Tuning an antibody against a Giardia rhodanese-like protein

The target is a rhodanese-like domain-containing protein from Giardia intestinalis: MTFKRIQPQELDALTSTSNRFVVIDVRDDDYDTGGHYKGSVNIPVGDILDGRKDVMEMLDRYDLIVCYCMLSQQRGPAAARSLCSAFPQKKIYVVTGGFTAMLEYYGPLGRIVGCPVESK

The starting binder is an antibody Fv with heavy and light chains: VH: QVQLQQSGAELVKPGASVKLSCTPSGFTFTSGRIQWVKQRPEQGLEWIGRIRPRRGRTKYDPKFQGKATITADTSSNTAYLQLSSLTSEDTAVYYCASNPKKSIPTPTGVYWGQGTTVTVSS VL: DIEMTQSPSSLGVSVGEKVTMSCKSSQNEDYLPYYFAKEAWYQQKPGQSPKLLIYWEFFKASGVPDRFTGTGSGTDFTLTISSVKAEDLAVYYCQQTEDGLATFGAGTKLELK

This is the structural model for those sequences.
């Protein structure tokens, strides 16, 4: 199965369709640069690619998994492909433009924890 | 085998400063996180803060801002906790704790040091 | 900032009893869609350093006996010891980590009757 892509502004509509969803920030050493999406959980991409047992067992609790990294060009898609292989029945998404795009859209809305530009 | 070795007990005067050390073994200093926890006599655990060794980034509980300074010296593979302007409220055991995993953040204390007793006496 | 309210503060038990203790986070439940919490339980025996028992609400740390079980729902977390042994007499602390800050509960002291 392949993952799907969504734009940052589509996240609310997507997640409202599920009672069991998780947004994962798959950044590693660069995690929390510029902040992170409110409610997201950091699971570095390496742990997903390695199939770390506790990570995969926790993720198995969700029917919708949304991934992002900094730009969603490398790590986000890699995590999503691995998750599609491990969970062929789950809905797996990658946020287009990654955290950078999410910061631009959600930063002014107060939905980025640790945002470097505070709302006045 | 991961082990955290802490410096010995300290008896210090009010108003002074003290610097405690924590030296991990069994992992690369730059691949782990060192965290500090305070425990007053017969009281609970209080998280002070932590340092990420890679770039020396720190984070503190607001209660310890201005009281505690966490540093690291990569050449000696040692983390430090400095406490300033000591009062009787600072009399406690101080633990360092580590999560040496370089991938996913785990909870604060997978491995713990033996603790360092600091006694502030008039 | 998160506060962790832990109860009871102490608990008297006999060997072989089932024990349950709880911890409640002050985090706003309206912000918490269905995600796992970075919540943990620690055991501290007299004169010893704390020891990690449970992480991410319910995963056992290495070497933790099967009689220890963590559960959680939203901001409510529970540690259960299915059949207490004398070696389980300790103070138990919950902890939650959010946004790089960690907060401990006040502790639950487990004592023999």
């Amino acid at each position: 199965m392949t993952f799907k892509r969504i734009q940052p502004q589509e996240l609310d509509a997507l997640t409202s369709t599920s009672n069991r969803f998780v947004v994962i920030d798959v950044r590693d050493d660069d995690y929390d640069t510029g902040g992170h999406y409110k409610g997201s959980v950091n699971i570095p991409v390496g742990d997903i690619l390695d199939g770390r047992k506790d990570v995969m067992e926790m993720l198995d609790r969700y029917d919708l998994i949304v991934c992002y990294c900094m730009l969603s060009q490398q790590r986000g898609p890699a995590a999503a492909r691995s998750l599609c292989s491990a969970f062929p029945q789950k809905k797996i998404y990658v946020v287009t433009g990654g955290f950078t795009a999410m910061l631009e859209y959600y930063g002014p809305l107060g939905r980025i924890v640790g945002c470097p530009v505070e709302s006045k | 085998q991961v082990q955290l070795q802490q410096s010995g007990a300290e008896l210090v005067k009010p108003g002074a400063s003290v610097k405690l050390s924590c030296t991990p073994s069994g992992f690369t200093f730059t691949s782990g996180r060192i965290q500090w926890v305070k425990q007053r006599p017969e009281q609970g655990l209080e998280w002070i803060g932590r340092i990420r060794p890679r770039r020396g980034r720190t984070k503190y509980d607001p209660k310890f801002q201005g009281k505690a300074t966490i540093t690291a010296d990569t050449s000696s593979n040692t983390a430090y906790l400095q406490l300033s302007s000591l009062t009787s409220e600072d009399t406690a055991v101080y633990y360092c704790a580590s999560n040496p995993k370089k991938s996913i953040p785990t909870p604060t204390g997978v491995y713990w040091g033996q603790g360092t007793t600091v006694t502030v006496s008039s | 900032d998160i506060e962790m309210t832990q109860s009871p503060s102490s608990l008297g038990v006999s060997v072989g009893e089932k024990v349950t203790m709880s911890c409640k986070s002050s985090q706003n439940e309206d912000y918490l869609p269905y995600y796992f919490a970075k919540e943990a339980w620690y055991q501290q025996k007299p004169g010893q350093s704390p020891k990690l028992l449970i992480y991410w609400e319910f995963f056992k740390a290495s070497g933790v006996p099967d009689r220890f079980t963590g559960t959680g729902s939203g901001t409510d977390f529970t540690l259960t010891i299915s059949s207490v042994k004398a070696e389980d007499l300790a103070v138990y602390y919950c902890q939650q980590t959010e946004d790089g800050l960690a907060t401990f509960g006040a502790g639950t002291k487990l004592e023999l009757k």

The site spans a target strand at R20 to V22, loops including D28 to T33 and K38 to I43, and a helical stretch from D54 to R61, followed by Y62. Aromatic light-chain residues supply much of the starting contact. Numbering is sequential along each chain. All structures and outcomes here come from computation, with nothing measured by experiment.

Problem: Do light P33N, Y34N and K38R make the starting design a weaker binder?

Solution: No, a stronger one is predicted, and it becomes the running best. Light R38 hydrogen-bonds to the backbone of target S40, where lysine had no steady contact. Light N33 keeps proline's contact with target F21, and light N34 only grazes the target. The new bond may help, but the trial cannot separate the substitutions.

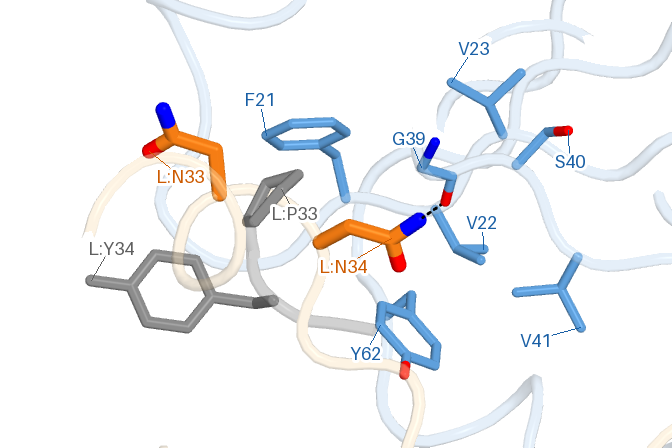
Light Y34N and P33N near target F21, V22 and G39, with old side chains gray, new ones orange and target residues blue. Each close-up shows one of several predicted models, with close polar atoms joined by dashes; the text follows the consensus of the predictions, so the two can differ.

Problem: Is the variant with heavy P105T and light Y55K, E57Y and E98M stronger or weaker than the running best?

Solution: Much weaker in the prediction, with no reliable placement on the target. Light Y55 had hydrogen-bonded to target D54, while the other positions made only glancing contact. Losing that tyrosine is a plausible cause.

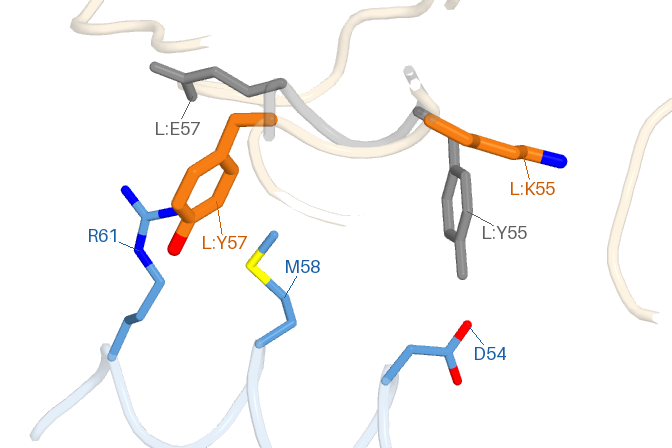
Light Y55K and E57Y, laid onto the earlier pose, near target D54, M58 and R61.

Problem: Is the variant with light F36V, F58R, F59K and D99V worse at binding than the running best?

Solution: Yes, it is predicted to be far worse, and its position is uncertain. The phenylalanines had covered target V41, Y62 and the helix, and light D99 had hydrogen-bonded to target H36. Removing so much aromatic surface at once probably undermines the fit.

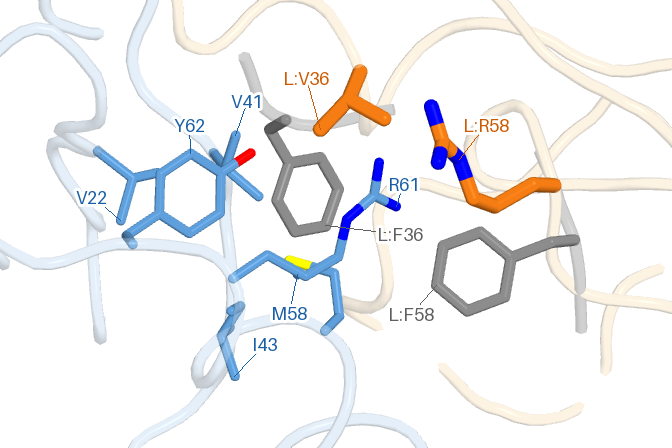
Light F36V and F58R near target V41, M58, R61 and Y62.

Problem: Do light N33Q, F36Y, R38K and F59L help or harm binding?

Solution: They harm predicted binding, and the binder shifts. Light Q33 loses target F21, light Y36 leaves target V41 and M58, and light L59 no longer reaches target D54. Light K38 touches target V41 but lacks arginine's hydrogen bond. The losses are too widespread to blame on one substitution.

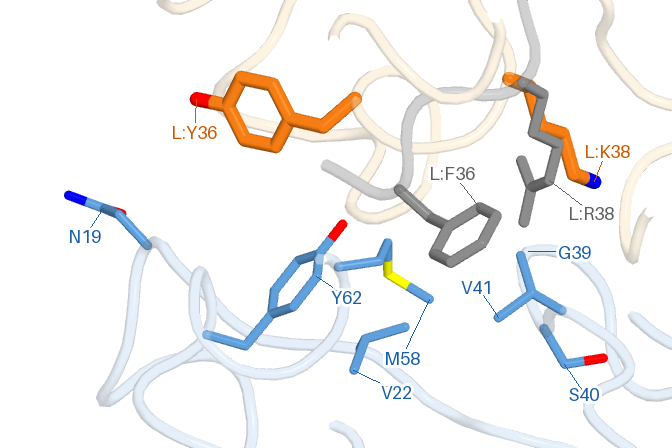
Light F36Y and R38K near target S40, V41, M58 and Y62.

Problem: What is the impact of light R38Y on binding strength?

Solution: Predicted strength is about unchanged, so arginine stays. Tyrosine trades the bond to target S40 for one to the backbone of target N42 and rests against target V41. This suggests that reaching the loop's backbone matters more here than positive charge.

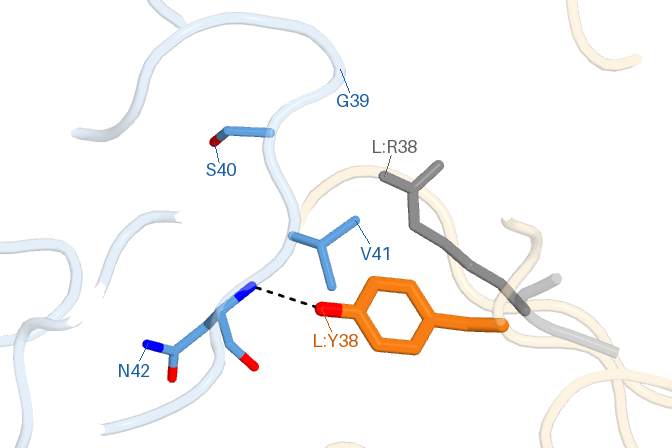
Light R38Y beside target S40, V41 and N42.

Problem: Is the variant with heavy S103K and light N34D, Y35L and F59R better, worse or the same?

Solution: Far worse by prediction, with no dependable docking. Previously, heavy S103 touched target P44, light Y35 lay against target R20, and light F59 covered target D54, E57 and M58. Lost rings or new charges could each be responsible.

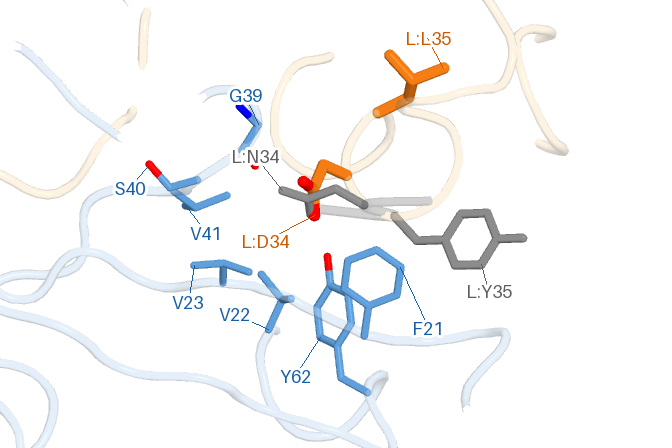
Light N34D and Y35L near target F21, V22, V41 and Y62.

Problem: Do heavy I104S and P107Y with light A37F and K60R weaken the binder?

Solution: No, they are predicted to strengthen it, and all carry forward. Where alanine only brushed target Y62, light F37 fills a hydrophobic patch of target V41, I43, M58 and Y62. Heavy S104 gains hydrogen bonds to target D47 and R52, heavy Y107 meets target Y31, and light R60 stays clear. As the binder shifts, light F36 gives up target V41 and Y62. Burying the new ring is an appealing explanation, though it is not tested alone.

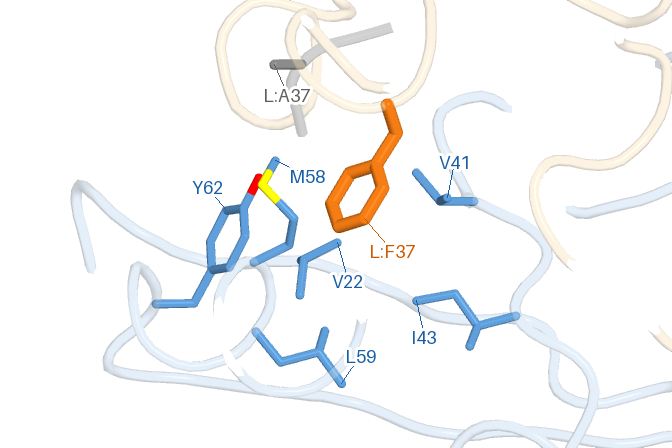
Light A37F among target V41, I43, M58 and Y62.

Problem: Is the light W56D variant a stronger or weaker binder than the running best?

Solution: Much weaker, as modelled. Tryptophan lay across target D54, V55 and M58, whereas aspartate holds no steady contact and the binder moves. A small acid cannot cover that helical surface, and target D54 may repel it.

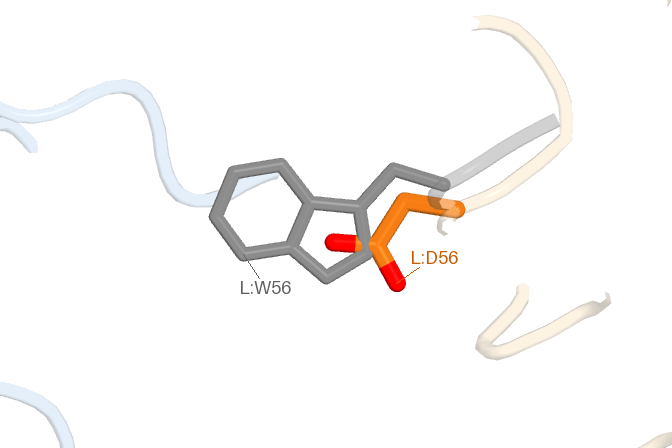
Light W56D, with the old binder laid onto the new pose and no target residue close enough to draw.

Problem: Is the light F36D variant worse at binding than the running best?

Solution: No, it is predicted to be better and becomes the running best. Phenylalanine was touching only target M58. Aspartate keeps that contact, forms salt bridges with target R20 and R61, and hydrogen-bonds to target Y62. Light R38 also gains a bond to the backbone of target G39. With light F37 covering the hydrophobic patch, position 36 seems free to serve the arginines alongside it.

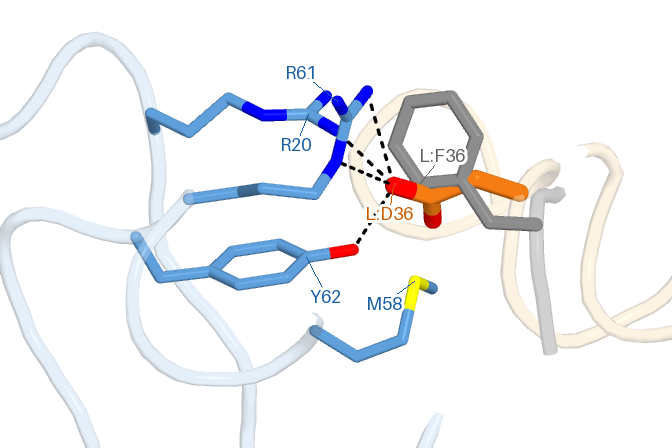
Light F36D among target R20, M58, R61 and Y62.

Problem: Do heavy T106S and light R38Q and Y55G help or harm binding?

Solution: They greatly harm predicted binding, and no convincing complex emerges. Heavy T106 was marginal, but light R38 had bonded to the backbone of target G39 and S40, and light Y55 to target D54. Glycine cannot replace that tyrosine, and glutamine may be too short to stand in for arginine.

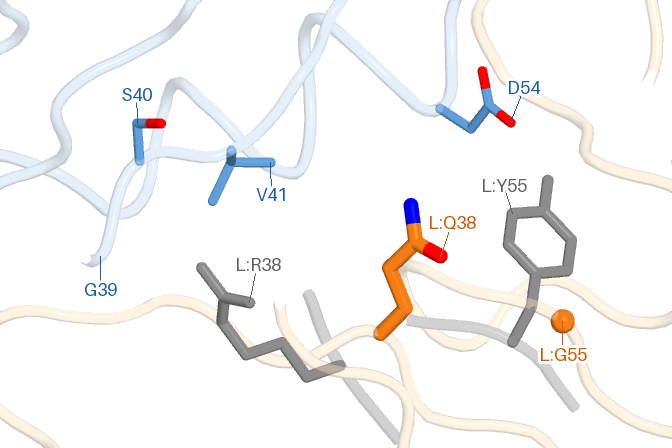
Light R38Q and Y55G, laid onto the earlier pose, near target G39, S40 and D54.

Problem: How does light N33E affect binding strength?

Solution: Predicted strength falls sharply. Glutamate still touches target F21, but the hydrogen bond from this position's backbone to target Y62 disappears. Nearby, light D30 loses its salt bridge with target K38, and light Y31 leaves target G39. The longer, charged side chain may unsettle the whole loop.

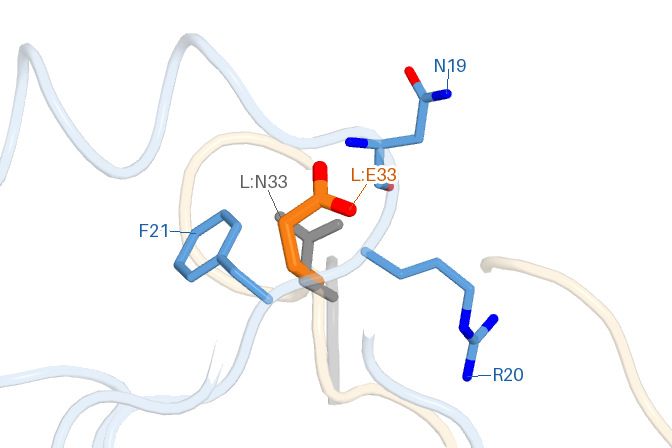
Light N33E beside target N19, R20 and F21.

Problem: Is the variant with heavy R57T and P105E and light N33D and F58A better, worse or the same?

Solution: Far worse, computationally. None of the new residues holds a steady contact. Heavy 57 loses its bond to the backbone of target Y31, light 33 loses target F21 and Y62, and light 58 loses target R61. New salt bridges elsewhere, to target D32 and R61, apparently cannot compensate.

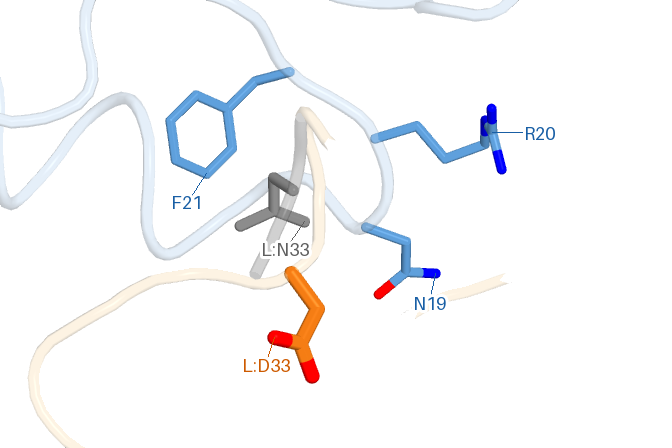
Light N33D beside target N19, R20 and F21.

Problem: Does heavy Y107W make this a weaker binder?

Solution: No, the prediction is stronger, and tryptophan is kept. Tyrosine only skimmed target Y31, tryptophan has no steady target contact, and light D30 loses its salt bridge with target K38. The contacts do not explain this gain.

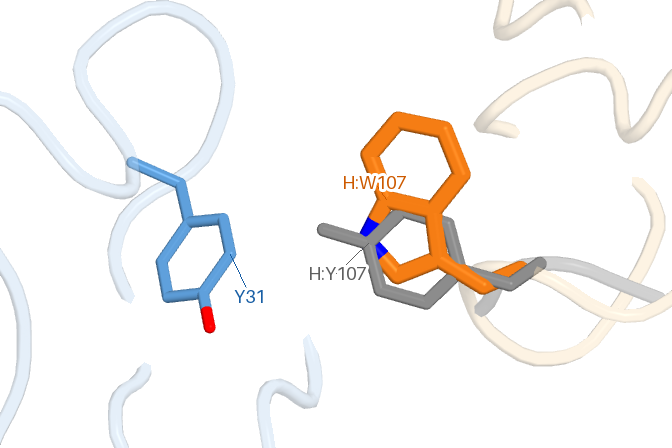
Heavy Y107W near target Y31.

Problem: Is the heavy K101R variant stronger or weaker than the running best?

Solution: Neither, it is predicted to be about on par, so lysine stays. The swap preserves charge, and neither side chain steadily engages the target.

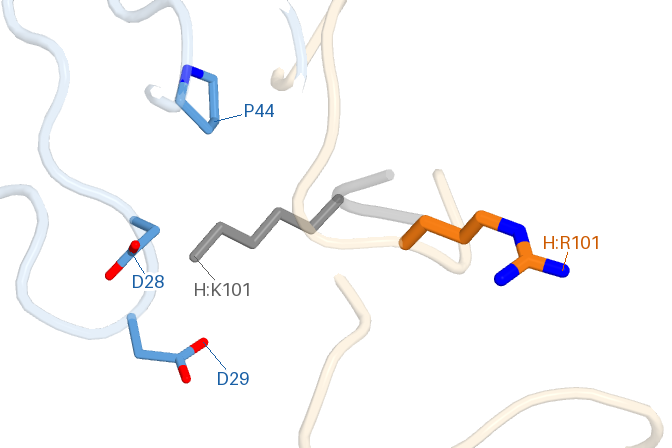
Heavy K101R near target D28, D29 and P44.

Problem: Is the variant with heavy T106Y and light N34I, W56V and D99I worse at binding?

Solution: Yes, far worse in the model, which cannot place it with confidence. Light N34 had hydrogen-bonded to the backbone of target G39, and light D99 to target H36, bonds that isoleucine's side chain cannot make. Valine also removes the broad ring of light W56 from the helix. Any of these could contribute.

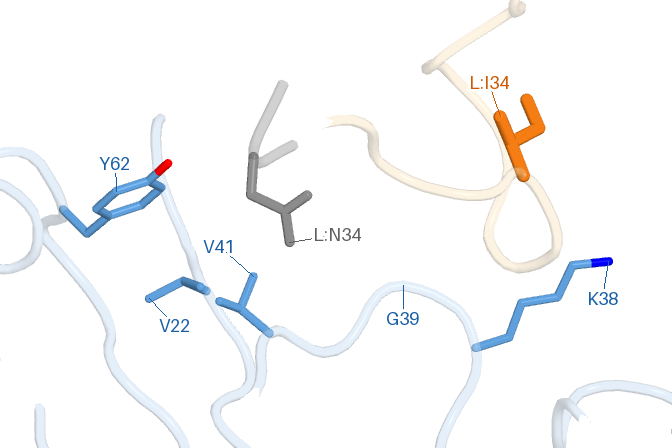
Light N34I, laid onto the earlier pose, near target G39, V41 and Y62.

Problem: Do heavy R33W and light N34K, D36N and R38P help or harm binding?

Solution: They do great harm to predicted binding, and the binder shifts. Light K34 and P38 lose the bonds to the target's G39 and S40 backbone. Neutral light N36 still bonds to target Y62 but gives up the salt bridges. Heavy W33 settles against target Y31, which seems a poor trade for that polar network.

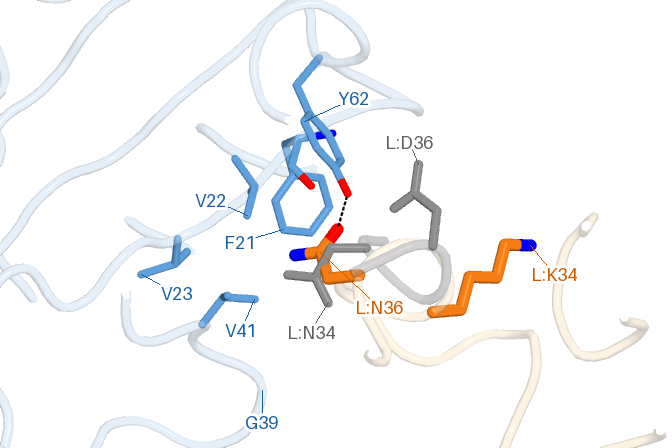
Light D36N and N34K, with the old binder laid onto the new pose, near target G39, V41 and Y62.

Problem: What do heavy K102P and light F37V and F58E do to binding strength?

Solution: Predicted strength drops steeply. Light V37 retains target V41 and M58 but loses V22, I43 and Y62, and neighboring light residues lose target F21 and G39. Light E58 adds a salt bridge to target R61, while heavy P102 only brushes target N42. An underfilled hydrophobic patch probably outweighs the new charge pair.

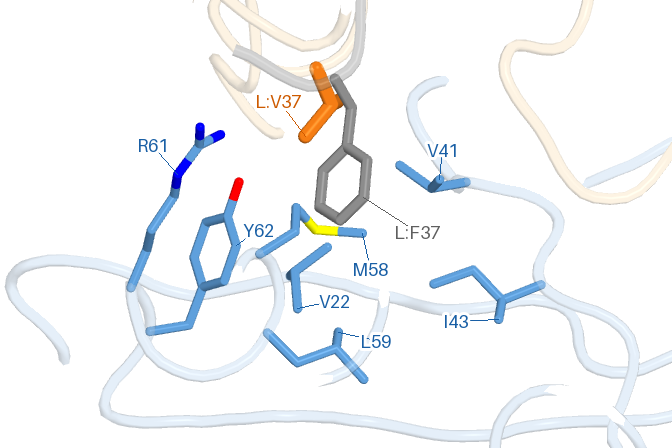
Light F37V among target V22, V41, I43, M58 and Y62.

The best design overall comes from the heavy Y107W trial and is predicted to bind far better than the start. It carries heavy I104S and P107W with light P33N, Y34N, F36D, A37F, K38R and K60R: VH: QVQLQQSGAELVKPGASVKLSCTPSGFTFTSGRIQWVKQRPEQGLEWIGRIRPRRGRTKYDPKFQGKATITADTSSNTAYLQLSSLTSEDTAVYYCASNPKKSSPTWTGVYWGQGTTVTVSS VL: DIEMTQSPSSLGVSVGEKVTMSCKSSQNEDYLNNYDFREAWYQQKPGQSPKLLIYWEFFRASGVPDRFTGTGSGTDFTLTISSVKAEDLAVYYCQQTEDGLATFGAGTKLELK

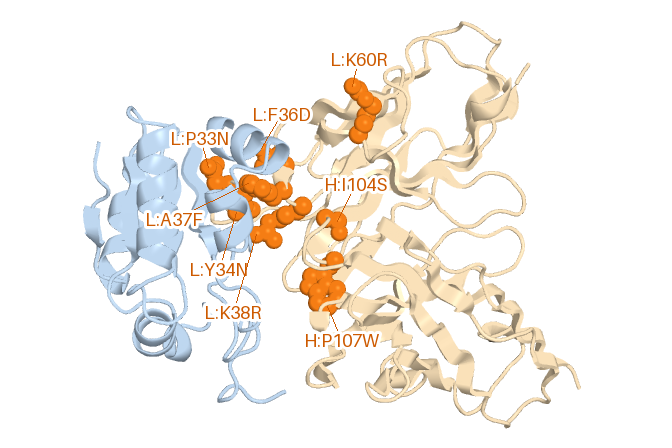
The whole final complex, with the target pale blue, the binder pale orange and side chains that differ from the start as orange spheres.

The predictions favor an interface carried mainly by the light chain. Light 37 suits a large hydrophobic ring over target V22, V41, I43, M58 and Y62, with aspartate at light 36 pairing with target R20 and R61. The target helix favors aromatic cover, most clearly from light W56, with Y55, F58 and F59 supported only by combined trials.

Around that core, the models favor asparagine at light 33 against target F21, and hydrogen bonds from light N34 and R38 to the target loop's backbone. Tyrosine served about as well at light 38 when tried. Light D99 bonds to target H36, and tryptophan is preferred to tyrosine at heavy 107 for reasons the contacts leave open.

The predictions argue against an acid at light 33 or 56, against shrinking the core aromatics, and against giving up those backbone hydrogen bonds. A new salt bridge appears most useful when the surrounding packing stays intact.